# Side-chain changes in a minibinder against streptothricin acetyltransferase

Target, streptothricin acetyltransferase: MQIRKGLNTDLVRLECCDFSFTISHIAREPFIHCDLHIEAVAEPWIKTYELDIQTLENHCVNPDAIFLVAETDDGEIAGFITASIGWNKFISVDYIAVERTKRRTGAAQKLMAAAHVWARSVNAPGLRLETQNVNVSACLFYRHYGFTLGGYDRYLYNALPEKDEVALFWYYMLV

Starting binder: MSDEKKTYRVEKPGSISKITIQNGTLKQELTRFYSDGTSATATKTRPASSLSRFDGVEEVPEEEVEELKEELAKN

Backbone model:
Amino acid sequence: MQIRKGLNTDLVRLECCDFSFTISHIAREPFIHCDLHIEAVAEPWIKTYELDIQTLENHCVNPDAIFLVAETDDGEIAGFITASIGWNKFISVDYIAVERTKRRTGAAQKLMAAAHVWARSVNAPGLRLETQNVNVSACLFYRHYGFTLGGYDRYLYNALPEKDEVALFWYYMLV
Amino acid sequence: MSDEKKTYRVEKPGSISKITIQNGTLKQELTRFYSDGTSATATKTRPASSLSRFDGVEEVPEEEVEELKEELAKN
């Protein structure tokens, strides 16, 4: 498994990946530090974050951003990460995803570690990201990696199809 | 071989997938058309059951997908 710079030629390959995941558990209040109150849902469902190809193209050329690809030894894409320097100087992890068949191979850990190295190289105060309480597997990954839950927002998604989900803001402090 | 080959298309803004199913195997060939007139193609093989994960799937003759690719390339 190698982490490398993403290229324009990778975009169509990423479009072929399945980054969907099954929601079988959710995290409930209270959201205190890294303690997650996890409950099974009665009817699991599939969630997908749509891939924005234009945004990925922009990350290929933006000096204040990175686009990295995890590639297996046989040349298959396992996942990708995008990150950028935010207005508040934190490195925003904009998107991290692992192909459904490549999960539990260490791809997410390696992708985040590469973004972490980049964050240090630009002297960022830390990394931050937003996810939803329904994405329990991502929340557990961030906690295991060393992120701390910095806050949450019950209302951020009120005008969106995700209105019943809670935004969770995870931070990895470097300073 | 005697196994029936079924061909489908999935069209999104700026891209088209040719999906073929034969012998329990799904093969996706996705072509992305860029504004500068270039294109790129990627392929992926999956179990046939994966068809249910695609939106807007239409079974078509295989030659129809090639015609659509030619039309999209002109734009």
């Amino acid at each position: 498994m190698q982490i490398r710079k993403g290229l324009n030629t990778d975009l169509v390959r990423l479009e072929c990946c399945d980054f969907s995941f099954t929601i079988s558990h959710i995290a409930r209040e209270p959201f205190i530090h890294c303690d997650l109150h996890i409950e099974a849902v009665a009817e699991p469902w599939i969630k997908t974050y749509e891939l924005d190809i234009q945004t990925l193209e922009n990350h290929c050329v933006n000096p204040d951003a990175i686009f990295l690809v995890a590639e297996t030894d046989d040349g298959e894409i396992a996942g990708f990460i995008t990150a950028s320097i935010g207005w508040n100087k934190f490195i925003s992890v904009d998107y991290i995803a692992v192909e459904r068949t490549k999960r539990r191979t260490g791809a997410a850990q390696k992708l985040m570690a590469a973004a972490h190295v980049w964050a240090r190289s630009v002297n960022a105060p830390g990394l931050r990201l937003e996810t939803q309480n329904v994405n329990v597997s991502a929340c557990l990954f961030y906690r295991h990696y060393g992120f701390t839950l910095g806050g949450y927002d019950r209302y951020l998604y009120n005008a969106l199809p995700e209105k019943d989900e809670v935004a969770l803001f995870w931070y990895y402090m470097l300073v | 071989m005697s196994d029936e080959k079924k061909t489908y298309r999935v069209e999104k803004p700026g891209s088209i997938s040719k999906i073929t199913i034969q012998n329990g195997t799904l093969k996706q060939e996705l072509t992305r058309f860029y504004s500068d007139g270039t294109s790129a193609t990627a392929t992926k093989t999956r179990p046939a059951s994966s068809l249910s994960r695609f939106d807007g799937v239409e079974e078509v003759p295989e030659e129809e997908v090639e015609e659509l690719k030619e039309e999209l390339a002109k734009n």

All structures and all gains or losses in binding described here are computational predictions, and none has been checked by experiment.

## Step 1: L30I/R46F/R53V

In the starting binder, L30 lies against target E15 and C16, R46 hydrogen-bonds to the backbone of target C16, and R53 sits near the like-charged target R100. The variant underperforms in silico and is dropped. It has no reliable binding geometry, so losing the R46 hydrogen bond or reshaping position 30 may outweigh any relief of charge repulsion.

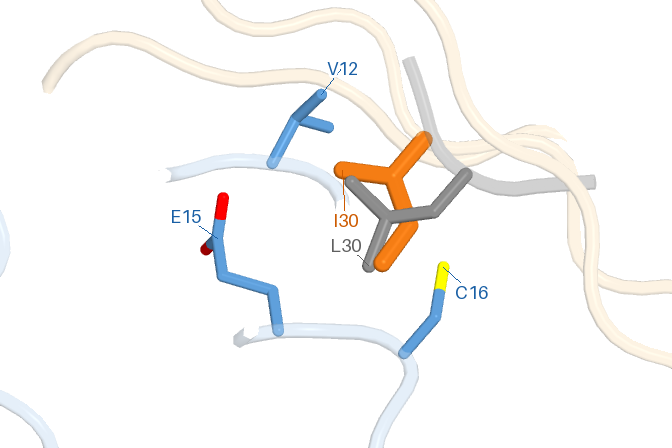
Binder L30I beside target V12, E15 and C16, with the old side chain in gray, the new one in orange and target residues in blue. In every panel, a dashed line is a polar contact in that particular model; the discussion ignores those that don't recur across predictions.

## Step 2: L30V/A42M

Binder L30, on strand 3, covers target E15 and C16, while A42, on strand 4, meets V12 and R13 of the same target helix. The pair is predicted to be damaging. The binder cannot be placed with confidence; valine may reach the helix poorly, or methionine may crowd it.

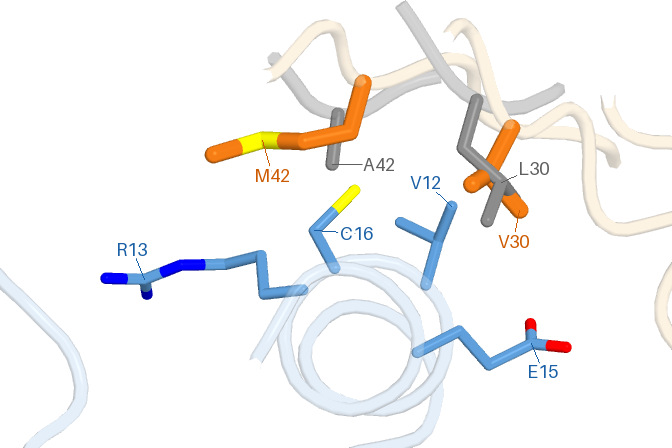
Binder L30V/A42M with target V12, R13, E15 and C16.

## Step 3: K44L/R46M/R53K

Binder K44 grazes target C16, R46 bonds to that residue's backbone, and R53 neighbors target R100. This combination underperforms in silico, leaving the starting sequence as the working design. No dependable complex emerges. Methionine cannot replace the arginine's hydrogen bond and lysine preserves the like-charge pairing, but no single change can be blamed.

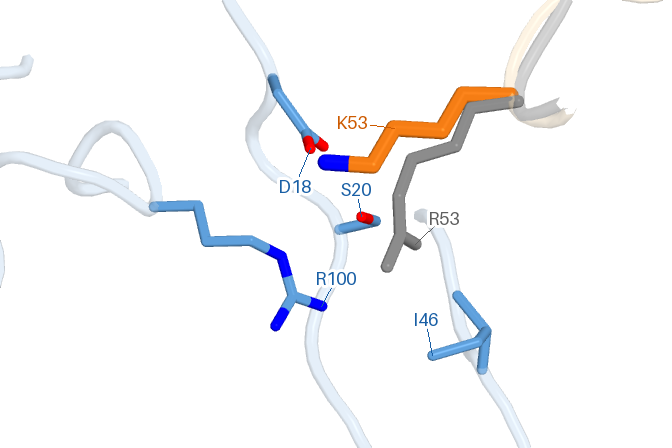
Binder R53K, laid onto the earlier design's pose, with target D18, S20, I46 and R100.

## Step 4: A40K/A42G/E64V

Binder A40 and A42 both touch target V12, and A42 also meets target R13; binder E64, in helix 2, has no persistent target contact. Together the changes are predicted to be damaging and are discarded. The binding mode is uncertain. Lysine may fit poorly against the target valine, while glycine removes a packing methyl group and may loosen the strand.

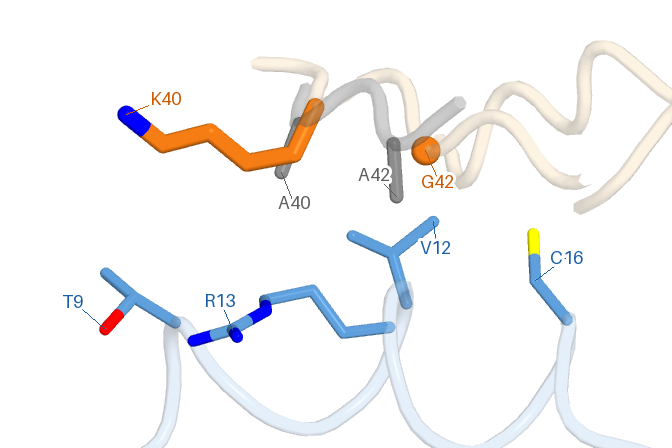
Binder A40K/A42G with target T9, V12, R13 and C16.

## Step 5: Q28R/R53H

Binder Q28 only brushes target C16, and R53, in helix 1, holds a positive charge near target R100. The variant outperforms the starting binder in silico and becomes the working design.

Binder R28 hydrogen-bonds to the backbone of target E15 and C16 and rests against C16. Binder H53 hydrogen-bonds to target D18 and fits against D18, I46 and R100. In addition, binder A42 reaches target C16, and binder R46 gains contact with target D18 and a salt bridge to E99. Arginine plausibly suits the exposed carbonyls at the end of the target helix, while the mostly neutral histidine avoids repulsion. Their contributions cannot be separated.

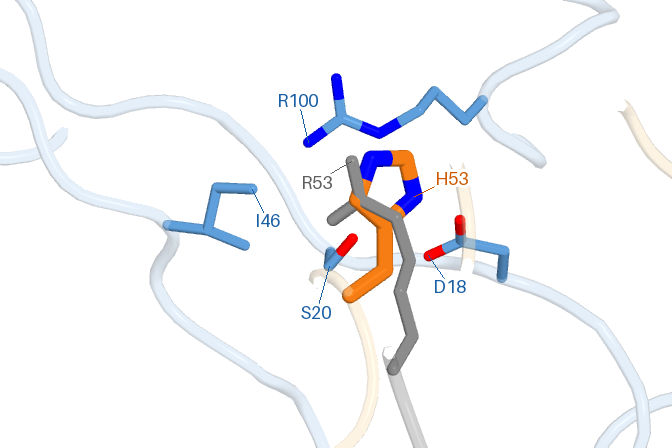
Binder R53H with target D18, S20, I46 and R100.

## Step 6: R32Y/A42S/K44W

Binder R32 forms a salt bridge with target E15, A42 sits against target V12, R13 and C16, and K44 lightly touches target C16, I77 and E99. The set is predicted to be severely damaging and is rejected. No trustworthy pose remains. Possible causes are the lost charge pair, a hydroxyl in a snug packing site and the bulk of tryptophan.

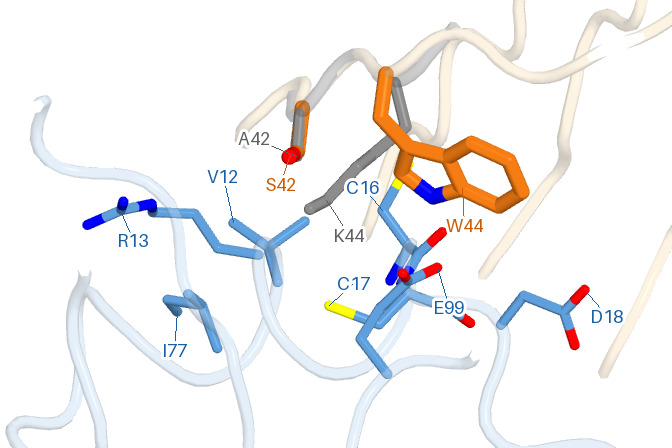
Binder A42S/K44W, laid onto the earlier design's pose, with target V12, R13, C16, C17, D18, I77 and E99.

## Step 7: I21E/S52E/L72Y

Binder S52 makes marginal contact with target I46, whereas binder I21 and L72 have no lasting contact with the target. The combination is predicted to be advantageous, and all three changes are carried forward.

Binder E52 now lies against target I46, probably through the methylene groups of its longer side chain. Binder E21 and Y72 remain off the interface, and the salt bridge from binder R46 to target E99 is lost. The added packing may explain the gain, although indirect effects of the other changes cannot be excluded.

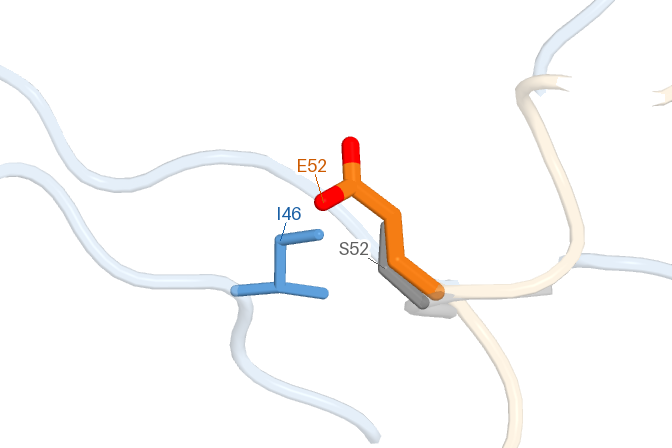
Binder S52E with target I46.

## Step 8: R28K/A40E/H53N

Binder R28 bonds to the backbone of target E15 and C16, and A40 touches target V12. Binder H53 at this stage hydrogen-bonds to target D18 and R100 and packs against both, as well as I46. The variant underperforms in silico and is not kept.

Binder K28 still touches target C16 but lacks the backbone bonds, and E40 still meets target V12. Binder N53 retains the bond to target D18 and only packing with R100, and neither it nor binder E52 holds target I46. Binder K44 gains a salt bridge to target E76, while binder R46 switches its bridge from target D18 to E99. The new charge pairs apparently do not offset the lost hydrogen bonds and packing.

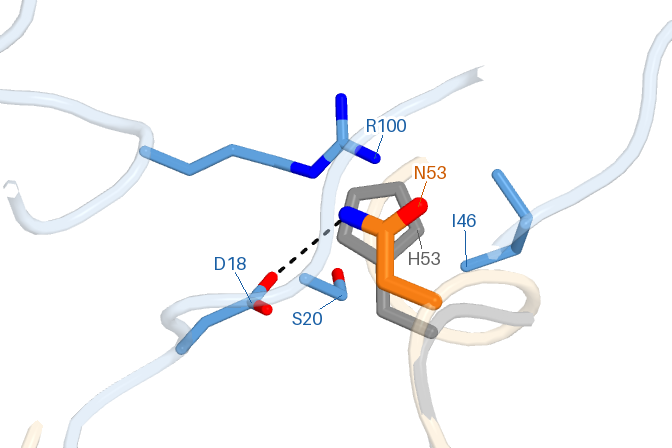
Binder H53N with target D18, S20, I46 and R100.

## Step 9: E52P/H53N

Binder E52 rests on target I46, and H53 engages target D18, I46 and R100. Replacing both is predicted to be highly damaging, so the working design stands. Neither new residue keeps a stable target contact, and target C16 loses its packing with binder A42 and its backbone bond to binder R46. Since asparagine still reaches the target in step 8, proline may be disturbing binder helix 1.

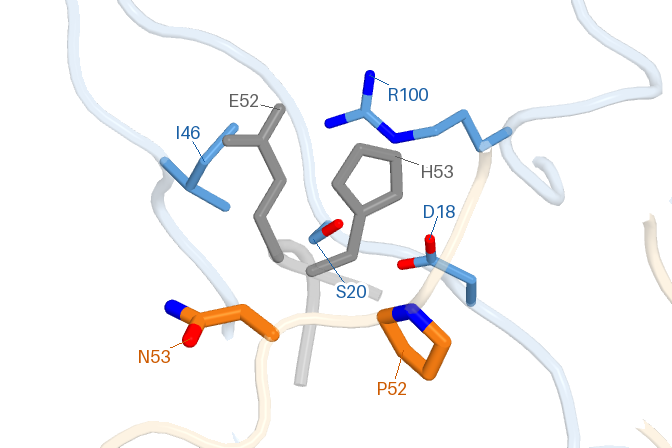
Binder E52P/H53N with target D18, S20, I46 and R100.

## Step 10: R32S/E52T/H53R

Binder R32 pairs with target E15, E52 contacts target I46, and H53 bonds to target D18 and R100. The variant underperforms by a wide margin in silico and is set aside. Its placement on the target is unresolved. Serine cannot form the salt bridge, and arginine at position 53 probably restores the repulsion from target R100.

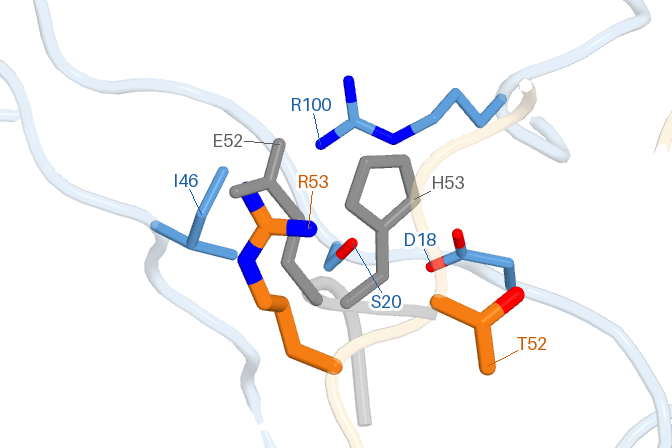
Binder E52T/H53R with target D18, S20, I46 and R100.

## Step 11: L30K/A42S/R46L

Binder L30 and A42 together cover target V12, R13, E15 and C16, while binder R46 bonds to the backbone of target C16 and pairs with D18. These changes are predicted to be strongly damaging and are dropped. With no credible complex to inspect, a likely reading is that two nonpolar packing residues become polar while leucine forfeits the arginine's polar interactions.

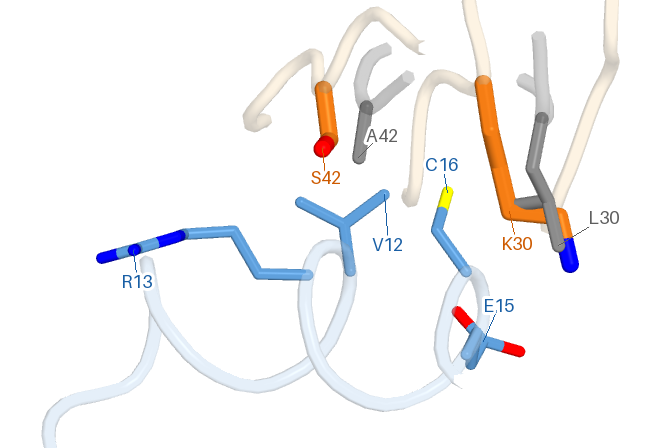
Binder L30K/A42S with target V12, R13, E15 and C16.

## Step 12: R28E/A40V/R46E

Binder R28 and R46 both hydrogen-bond to the target backbone around C16, R46 also pairs with target D18, and A40 touches target V12. In silico the variant greatly underperforms the working design, which is retained. No well-defined pose is found. Glutamate cannot donate those hydrogen bonds and is probably repelled by target E15 and D18; the effect of valine is unknown.

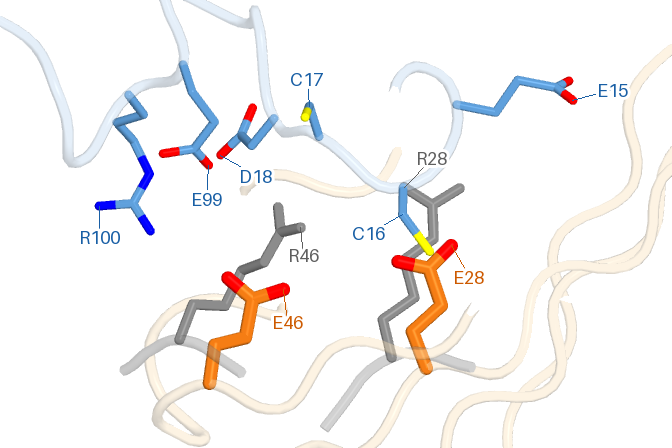
Binder R28E/R46E with target E15, C16, C17, D18, E99 and R100.

## Step 13: R32K/E52L

Binder R32 supplies the salt bridge to target E15, and E52 leans on target I46. The pair is predicted to be very damaging and is not adopted.

Binder K32 keeps the bridge, but L52 leaves target I46 and only skims D18. Hydrogen bonds disappear from binder S15, R46 and H53 to target E15, C16 and D18, respectively, although binder K44 gains a salt bridge to target E76 and a bond to the I77 backbone. This pattern suggests a shift of the whole binder that conserving one charge pair does not prevent.

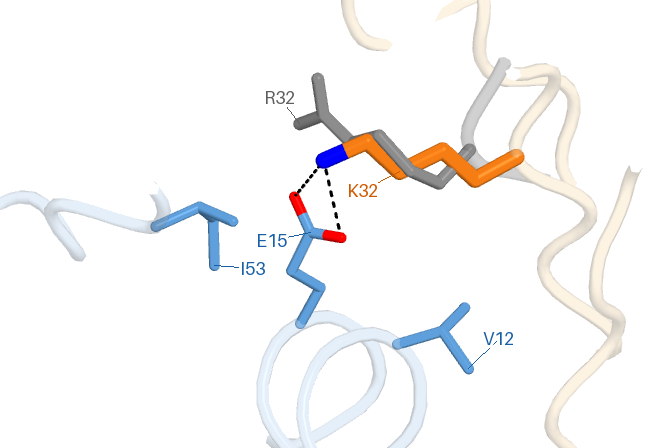
Binder R32K with target V12, E15 and I53.

## Step 14: T25I/K44L/E64V

Binder K44 lies against target E99, while binder T25 and E64 make no sustained target contact. The variant outperforms the working design by a large margin in silico and replaces it.

Binder L44 settles onto target C16 and C17, whereas binder I25 and V64 stay off the interface. Binder R46 gives up its backbone bond to target C16 and its bridge to D18, instead pairing with target E99 and bonding to and packing against T101. Leucine plausibly suits the weakly polar cysteines better than lysine does, though its effect is not isolated. K44L and E64V also occur in the unsuccessful steps 3 and 4, where the accompanying changes or the earlier background may mask a benefit.

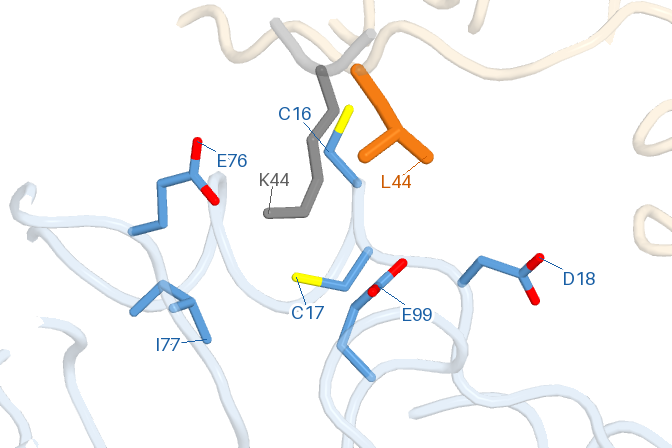
Binder K44L with target C16, C17, D18, E76, I77 and E99.

## Step 15: S15N/Y34M

Binder S15 hydrogen-bonds to target E15, and binder Y34 has no consistent target contact. The changes are predicted to be severely damaging and are discarded. Binder N15 keeps the hydrogen bond and M34 stays off the interface, so the contacts do not explain the loss.

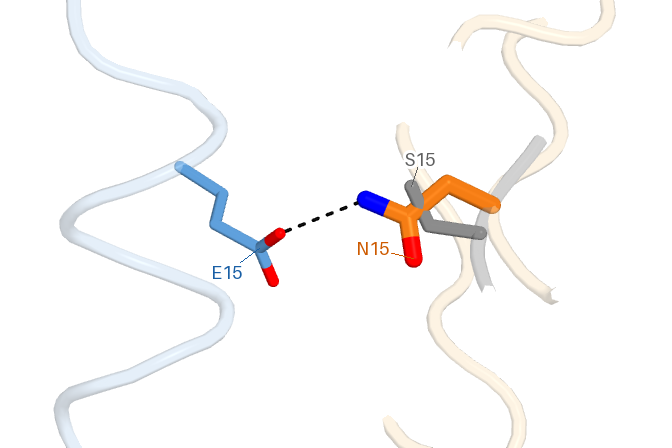
Binder S15N with target E15.

## Final design and target preferences

The best design is that of step 14, which carries I21E/T25I/Q28R/K44L/S52E/R53H/E64V/L72Y. It far outperforms the starting binder in silico, and its interface is predicted with confidence.

Final binder: MSDEKKTYRVEKPGSISKITEQNGILKRELTRFYSDGTSATATLTRPASSLEHFDGVEEVPEEVVEELKEEYAKN

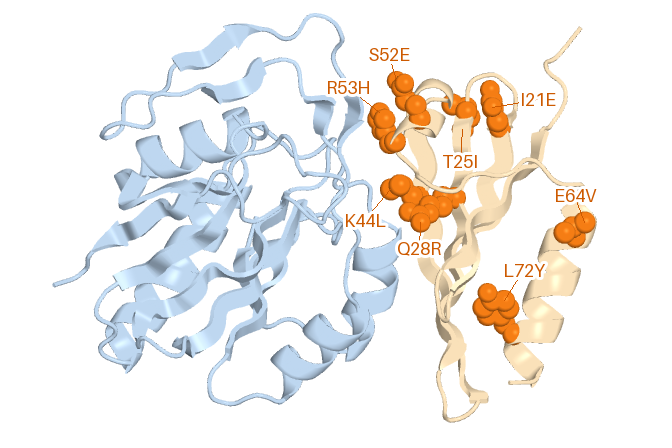
The final complex, with the target in pale blue, the binder in pale orange and side chains that differ from the start as orange spheres.

The predictions favor a nonpolar sheet face over the target's V12 to C17 segment, with leucines at binder positions 30 and 44 and small alanines at 40 and 42. Around it they favor arginines: binder R28 for the backbone of target E15 and C16, binder R32 for the target E15 carboxylate, which binder S15 also approaches, and binder R46 for target E99 and T101. On binder helix 1, they favor glutamate at 52 to reach target I46 and histidine at 53 to bond to target D18 beside R100, with binder F54 also covering D18.

Because the changes are made in groups, these preferences are inferences. The predictions disfavor variants with acidic residues at binder positions 28 and 46, uncharged residues at 32 or 46, polar residues at 30, 40 or 42, a positive charge at 53, or proline at 52. Even variants that exchange arginine for lysine at 28 or 32 fare worse, suggesting that this target rewards reach and hydrogen-bond geometry as well as charge.